# Designing a minibinder against a bacterial NifU domain protein

The target is a bacterial NIF system FeS cluster assembly NifU C-terminal domain-containing protein.

Target sequence: MEEQSEQVQEVLSKLRPFLLRDGGDVELVDVEDGIVRLRLMGACGNCPSSTITLKAGIERALMAEVPGVTEIEQVF

Starting binder, 79 residues: SARLLRIFEETLEEFRGEMSDASRRRIRDVFRAAAAEIDAKGANDEEQIDIRMDRGEELLSADDLSLYKMIIMVVIVLN

Modelled complex:
Amino acid sequence: MEEQSEQVQEVLSKLRPFLLRDGGDVELVDVEDGIVRLRLMGACGNCPSSTITLKAGIERALMAEVPGVTEIEQVF
Amino acid sequence: SARLLRIFEETLEEFRGEMSDASRRRIRDVFRAAAAEIDAKGANDEEQIDIRMDRGEELLSADDLSLYKMIIMVVIVLN
Repeated sequence: MEEQSEQVQEVLSKLRPFLLRDGGDVELVDVEDGIVRLRLMGACGNCPSSTITLKAGIERALMAEVPGVTEIEQVF
Repeated sequence: SARLLRIFEETLEEFRGEMSDASRRRIRDVFRAAAAEIDAKGANDEEQIDIRMDRGEELLSADDLSLYKMIIMVVIVLN
């Protein structure tokens, strides 16, 4: 649980420079039962098509790098 | 960097169903052009992100750019 949350934060920290340059950011809300809940902020959170693509990319990255992650959920 | 290109190509293939063959070719061309510029300049990590984003914004349509950004995110994490 704590280790998984730290692994998620590590992945997100790698992505933050990219997201910040693109006018957005991401915040980890929690990790529970393999579901990572994220808040996408700024430009990333306001455009549905961009949000869908960013969520897919973040989901793929988290599932590849963090054992036990099965789903990403966006929190508004 | 053979590792980075391999990760990019694997990621591009994984998302084949999300784009046309033409979009896939355009995205690949831009990634390779950015890679050549990065190599020629000896860019550091922050400069590499800037170069990849600048070339994507310059050369790709809005739809292609969204897919390109997704792929770059995956490549950054998996590298």

The site is a helical surface where the target's Val11, Leu15, Phe18, Leu54, Gly57, Ile58 and Ala61 form a nonpolar patch, bordered by the charged Arg21, Asp22, Arg60 and Glu65. The binder lays helix 4 across this patch, while helix 3 meets target Phe18 and Arg21 and helix 1 reaches target Arg60.

All structures and outcomes here are computed predictions, and real binding may differ.

## Trial 1: F15M/K69L

Q: What happens with methionine at position 15 in binder helix 1 and leucine at 69 in helix 4?

A: The pair comes out far behind the starting design in the prediction. Binder Phe15 rested against target Arg60, while Lys69 touched target Phe18 and formed a salt bridge with Asp22. Leucine cannot make that bridge, a plausible cost, but the variant has no reliable placement and neither substitution is isolated.

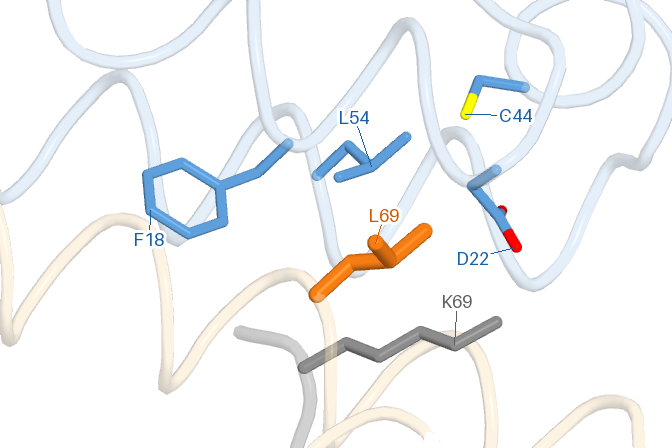
K69L, with the old side chain in gray, the new one in orange, and target Phe18, Asp22, Cys44 and Leu54 in blue. These views use one predicted model apiece and draw its polar contacts as dashes; the text counts only contacts that most of the models share.

## Trial 2: D50N

Q: What if binder Asp50, in helix 3, becomes neutral asparagine?

A: Predicted binding is about the same, and the starting design stays. A hydrogen bond to target Arg21 replaces the salt bridge. This charge may be dispensable because binder Asp54 also pairs with that arginine.

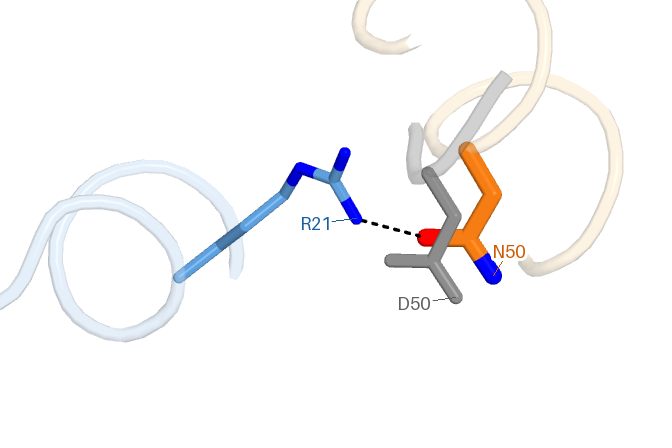
D50N beside target Arg21.

## Trial 3: K69Y

Q: How does tyrosine fare in place of binder Lys69?

A: It is predicted to impair binding and is dropped. The ring keeps contact with target Phe18 but loses the salt bridge to Asp22, suggesting that lysine's charge matters along with its hydrocarbon stem.

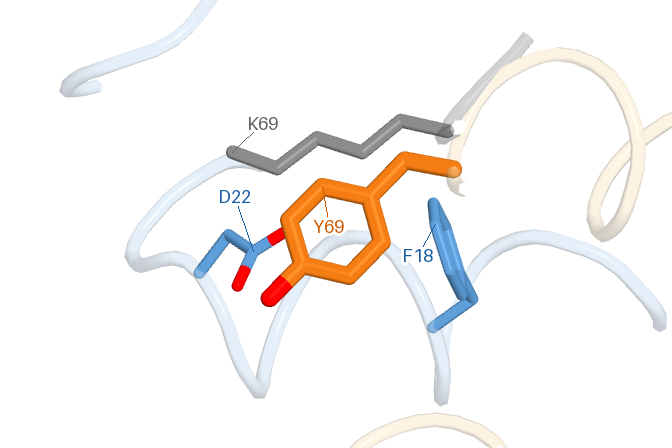
K69Y with target Phe18 and Asp22.

## Trial 4: A2P

Q: What does proline do at position 2, near the start of binder helix 1?

A: The predicted effect is positive, making this the best design so far. Neither residue has a lasting contact with the target. Elsewhere, binder Glu18 replaces Glu14 as the partner of target Arg60, binder Met73 gains target Gly57 and Ile58, and binder Val74 leaves that glycine. Proline often suits a helix's first turn, so it may act indirectly through the fold.

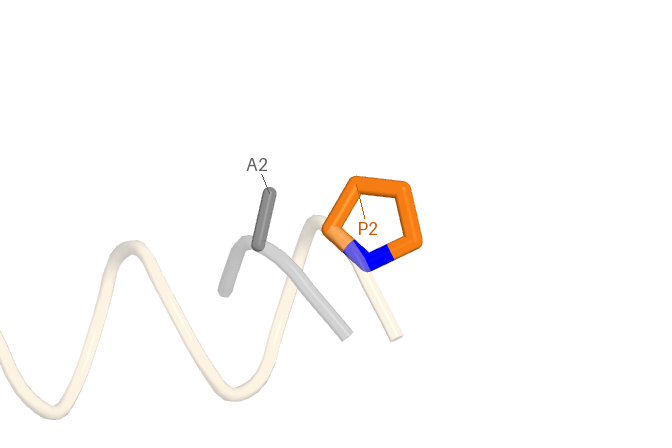
A2P, with no target residue near enough to draw.

## Trial 5: V77Y

Q: What follows when Val77, in binder helix 4, becomes tyrosine?

A: The variant comes out behind in the prediction, so valine stays. Valine nestled among target Val11, Leu15, Ala61 and Glu65, whereas tyrosine lies against target Pro17 and Phe18, and other contacts rearrange. The ring is probably too bulky for valine's niche.

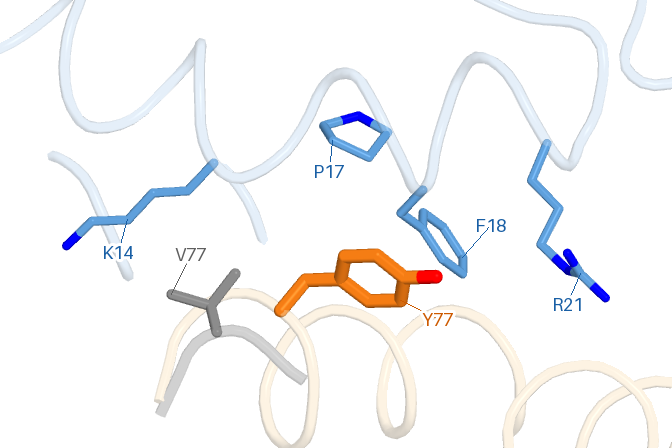
V77Y, with the old binder overlaid on the new pose, near target Lys14, Pro17, Phe18 and Arg21.

## Trial 6: M70Q

Q: How does glutamine compare with methionine at position 70 of binder helix 4?

A: It is predicted to improve binding and joins A2P in the best design so far. Glutamine retains the contacts with target Ala56 and Gly57 and adds Thr53, which binder Ser66 now touches too. A flexible side chain with a polar tip may suit this partly polar edge.

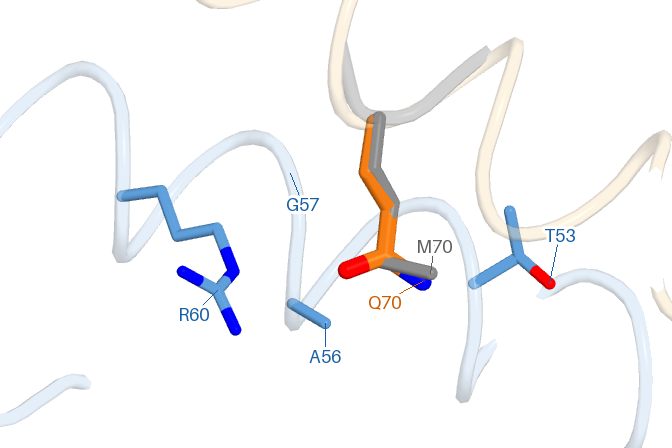
M70Q among target Thr53, Ala56, Gly57 and Arg60.

## Trial 7: M73R

Q: What if arginine replaces Met73, in the middle of binder helix 4?

A: The predicted effect is strongly negative, and methionine stays. It sat against target Leu15, Phe18, Leu54, Gly57 and Ile58. No dependable complex emerges with arginine, probably because burying a charge in this nonpolar patch is costly.

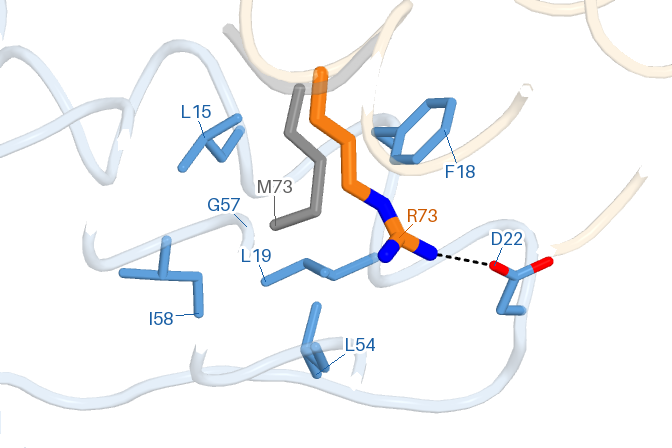
M73R with target residues including Leu15, Phe18, Leu54 and Ile58.

## Trial 8: E57Q/V74R

Q: What comes of glutamine at 57 in binder helix 3 together with arginine at 74 in helix 4?

A: The prediction hardly moves, and neither is kept. Binder Gln57 avoids a like-charge encounter with target Asp22 but gives up a salt bridge to Arg21. Binder Arg74 touches target Arg60, as valine did, and adds Ala61 and a bridge to Glu65, while binder Val77 and Leu78 lose contacts there. Gains and losses may cancel.

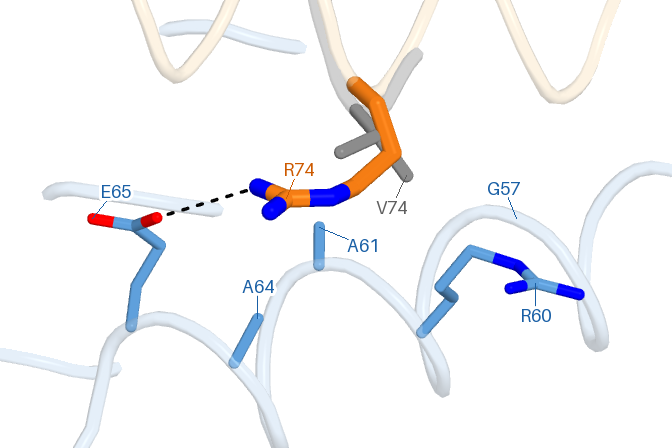
V74R near target Arg60, Ala61 and Glu65.

## Trial 9: K69R/V77E

Q: How does binder helix 4 respond to arginine at 69 and glutamate at 77?

A: The pair is predicted to impair binding severely and is discarded. Arginine preserves lysine's contacts, including the bridge to target Asp22. Glutamate brings a charge against target Val11, Leu15 and Ala61 and loses valine's contact with Glu65. That makes V77E the likelier cause, though it is not tested alone.

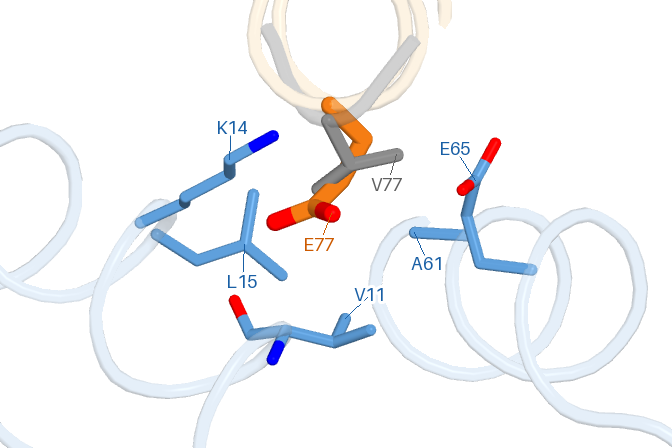
V77E among target Val11, Lys14, Leu15, Ala61 and Glu65.

## Trial 10: F15Y

Q: What does adding a hydroxyl to binder Phe15 do?

A: The predicted effect is neutral, so phenylalanine remains. Tyrosine still lies against target Arg60 and adds a hydrogen bond to it, while binder Glu14 regains its salt bridge there. Such polar contacts may gain little because they compete with water.

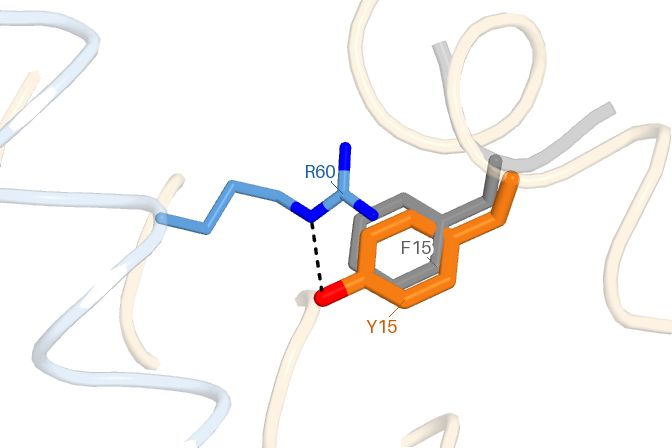
F15Y beside target Arg60.

## Trial 11: N44S

Q: What if Asn44, in a binder loop, becomes serine?

A: The two designs come out level in the prediction, and Asn44 stays. This fits a position where neither side chain consistently touches the target.

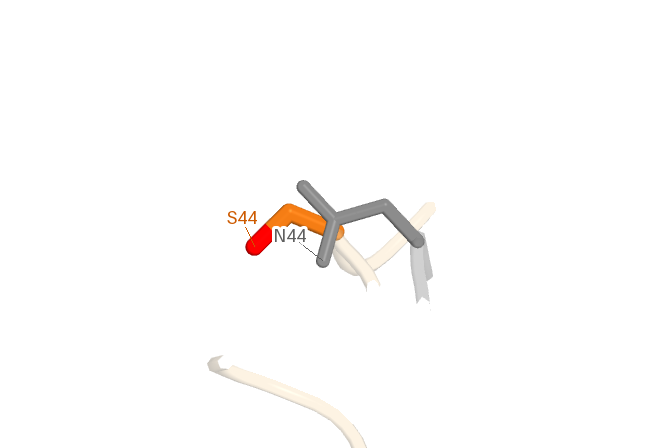
N44S, with no target residue close enough to show.

## Trial 12: E18P/M73Y

Q: How do proline at 18 in binder helix 1 and tyrosine at 73 in helix 4 fare together?

A: They fall far behind in the prediction and are dropped. Proline removes the salt bridge to target Arg60. Tyrosine reaches target Leu19 but loses Phe18 and Ile58, and binder Met53, Lys69 and Ile72 also part from that phenylalanine. The rigid ring may disrupt central packing, although proline could contribute by distorting its helix.

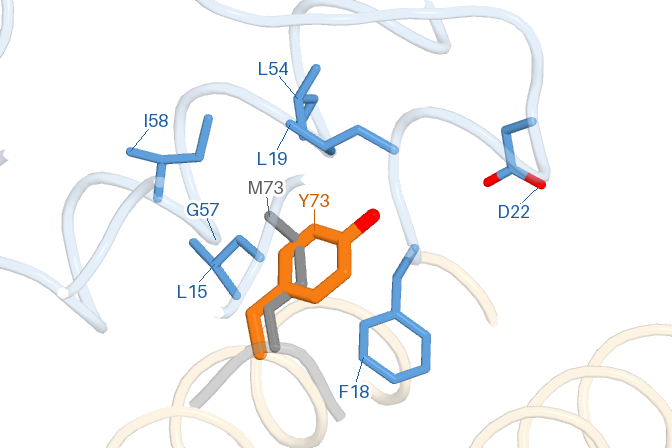
M73Y with target residues including Phe18, Leu19 and Ile58.

## Trial 13: I49V/M73L

Q: What about valine at 49 in binder helix 3 combined with leucine at 73?

A: The predicted effect is strongly negative, and neither is retained. Valine settles against target Phe18, which isoleucine only grazed. Leucine keeps most of methionine's contacts but misses target Ile58, and binder Ser66 leaves target Thr53. This trial alone cannot divide the loss between the substitutions.

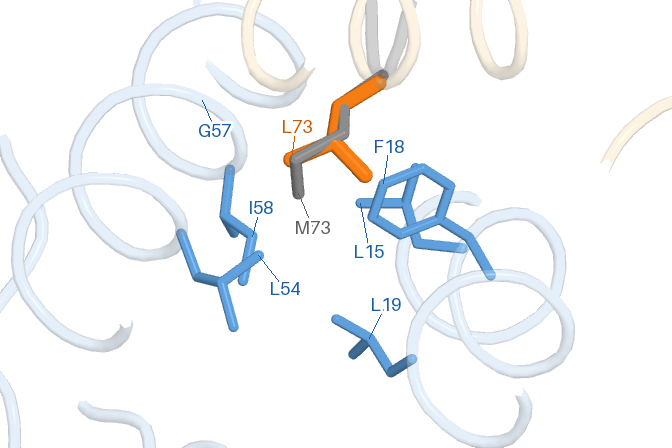
M73L in the double variant, near target Leu15, Phe18 and Ile58.

## Trial 14: M73L

Q: What does leucine at binder position 73 do by itself?

A: It is predicted to impair binding, so Met73 stays. Contact with target Ile58 again disappears, suggesting that branched leucine lacks methionine's reach. The loss is smaller than in trial 13, so I49V probably added to it there, for reasons the contacts leave unclear.

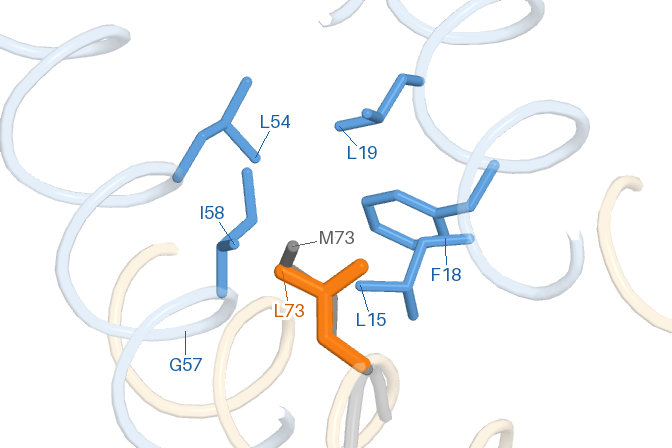
M73L alone, near target Leu15, Phe18 and Ile58.

## Trial 15: Q70D/M73H

Q: What happens with aspartate at 70 and histidine at 73 in binder helix 4?

A: The variant comes out far behind in the prediction and is set aside. Binder Gln70 touched target Thr53, Ala56 and Gly57, and binder Met73 covered the nonpolar patch. The new arrangement is too uncertain to read, but a short acid and a polar ring may both fit poorly here.

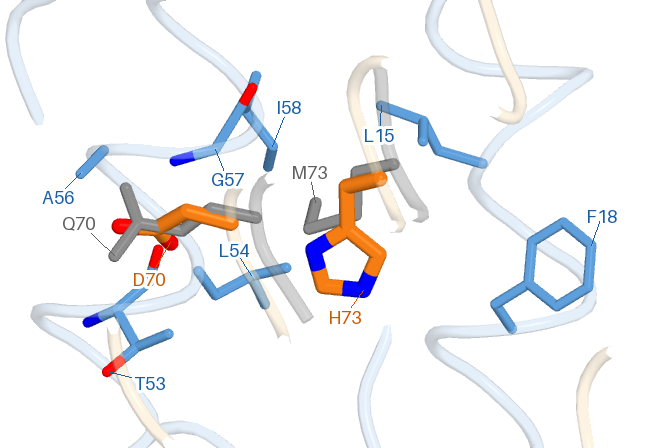
Q70D/M73H with target residues including Phe18, Thr53, Gly57 and Ile58.

## Trial 16: Q70H

Q: How does histidine compare with binder Gln70?

A: It is predicted to impair binding greatly, and glutamine stays. Histidine still touches target Thr53, Ala56 and Gly57, even adding a hydrogen bond to the threonine's backbone. However, binder Ser66 loses target Thr53 and binder Met73 loses target Ile58. The ring may disturb neighbors that flexible methionine and glutamine accommodate better.

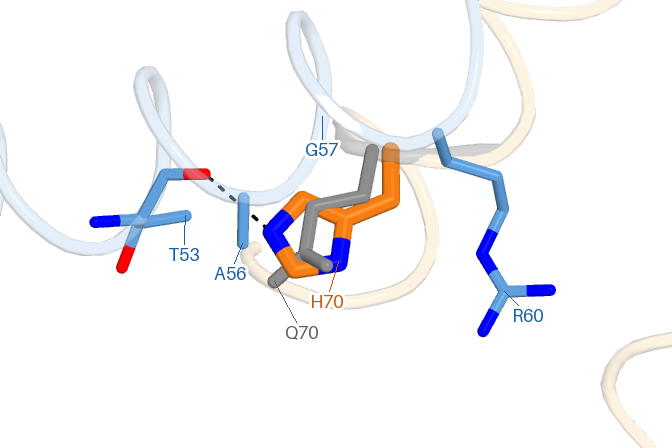
Q70H among target Thr53, Ala56, Gly57 and Arg60.

## Trial 17: K69F

Q: What if phenylalanine takes the place of binder Lys69?

A: The predicted effect is large and negative, so lysine remains. It touched target Phe18 and Thr53 and paired with Asp22, whereas the variant cannot be placed with confidence. As with leucine and tyrosine, losing the positive charge is a likely reason.

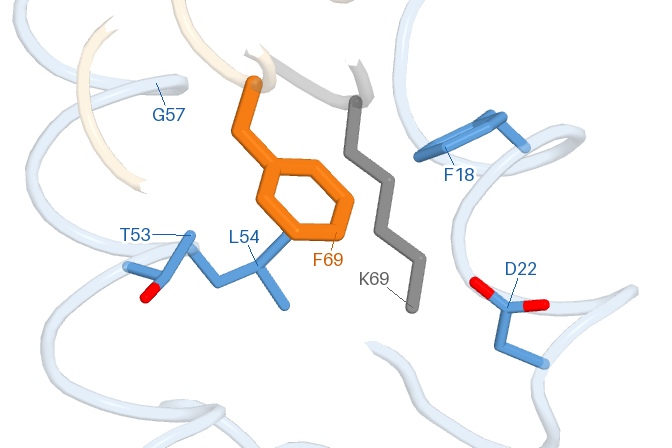
K69F near target Phe18, Asp22 and Thr53.

## Trial 18: S66R/L78K

Q: What do arginine at 66 and lysine at 78, toward opposite ends of binder helix 4, do together?

A: They come out ahead in the prediction, and both enter the best design so far. Arginine touches target Thr53 without serine's hydrogen bond. Lysine only brushes target Ala64 and Glu65, where leucine rested on the glutamate, and binder Val77 gains a backbone hydrogen bond to target Lys14. Added positive charge may complement the site's acidic residues, but no new salt bridge appears and neither substitution can be credited alone.

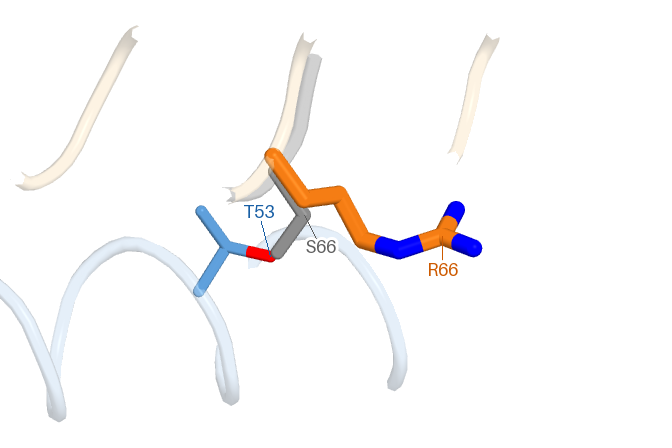
S66R beside target Thr53.

## Trial 19: E18D

Q: What if Glu18, in binder helix 1, is shortened to aspartate?

A: Predicted binding is essentially unchanged, and glutamate stays. Either acid forms the salt bridge to target Arg60, which may explain the tolerance, although binder Gln70 loses a hydrogen bond to that arginine.

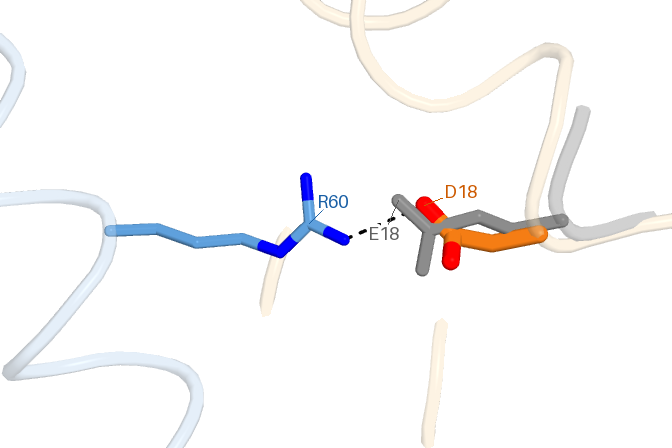
E18D beside target Arg60.

## The final design: A2P/S66R/M70Q/L78K

The best design overall comes out far ahead of the start in the prediction, with a confidently modelled interface.

Final sequence: SPRLLRIFEETLEEFRGEMSDASRRRIRDVFRAAAAEIDAKGANDEEQIDIRMDRGEELLSADDLRLYKQIIMVVIVKN

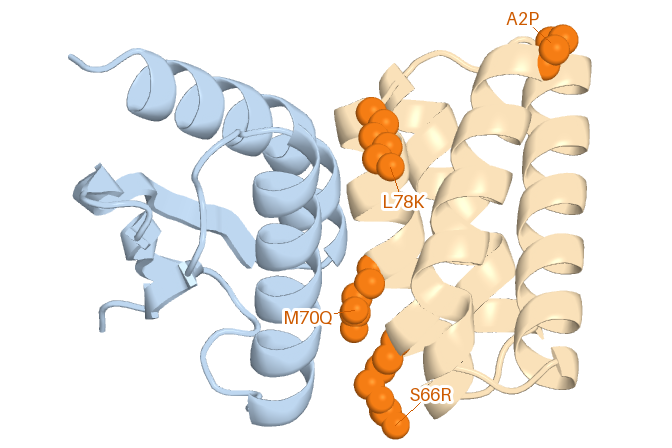
The final complex, with the target in pale blue, the binder in pale orange and the side chains that differ from the start as orange spheres.

## What this target wants from a binder

The predictions favor a helix with a closely fitted nonpolar face. At its center, flexible binder Met73 spans target Leu15, Phe18, Gly57 and Ile58, and even leucine falls short there. Binder position 77 appears to need a compact nonpolar residue such as valine, while binder Ile49, Met53, Ile72 and Ile76 surround target Phe18.

Around this core, the predictions favor a positive side chain at binder position 69 facing target Asp22, and glutamine at binder position 70 beside target Ala56, Gly57 and Arg60. Binder acids at 50, 54 and 57 meet target Arg21, and another at 18 meets target Arg60, with some room for variation. Binder Pro2 and the Arg66/Lys78 pair are also favored, though their contacts do not explain why.

The predictions argue against charges or rings at binder positions 73 and 77, uncharged replacements at 69, and histidine at 70. Extra hydrogen bonds or salt bridges at the rim do not by themselves ensure better predicted binding.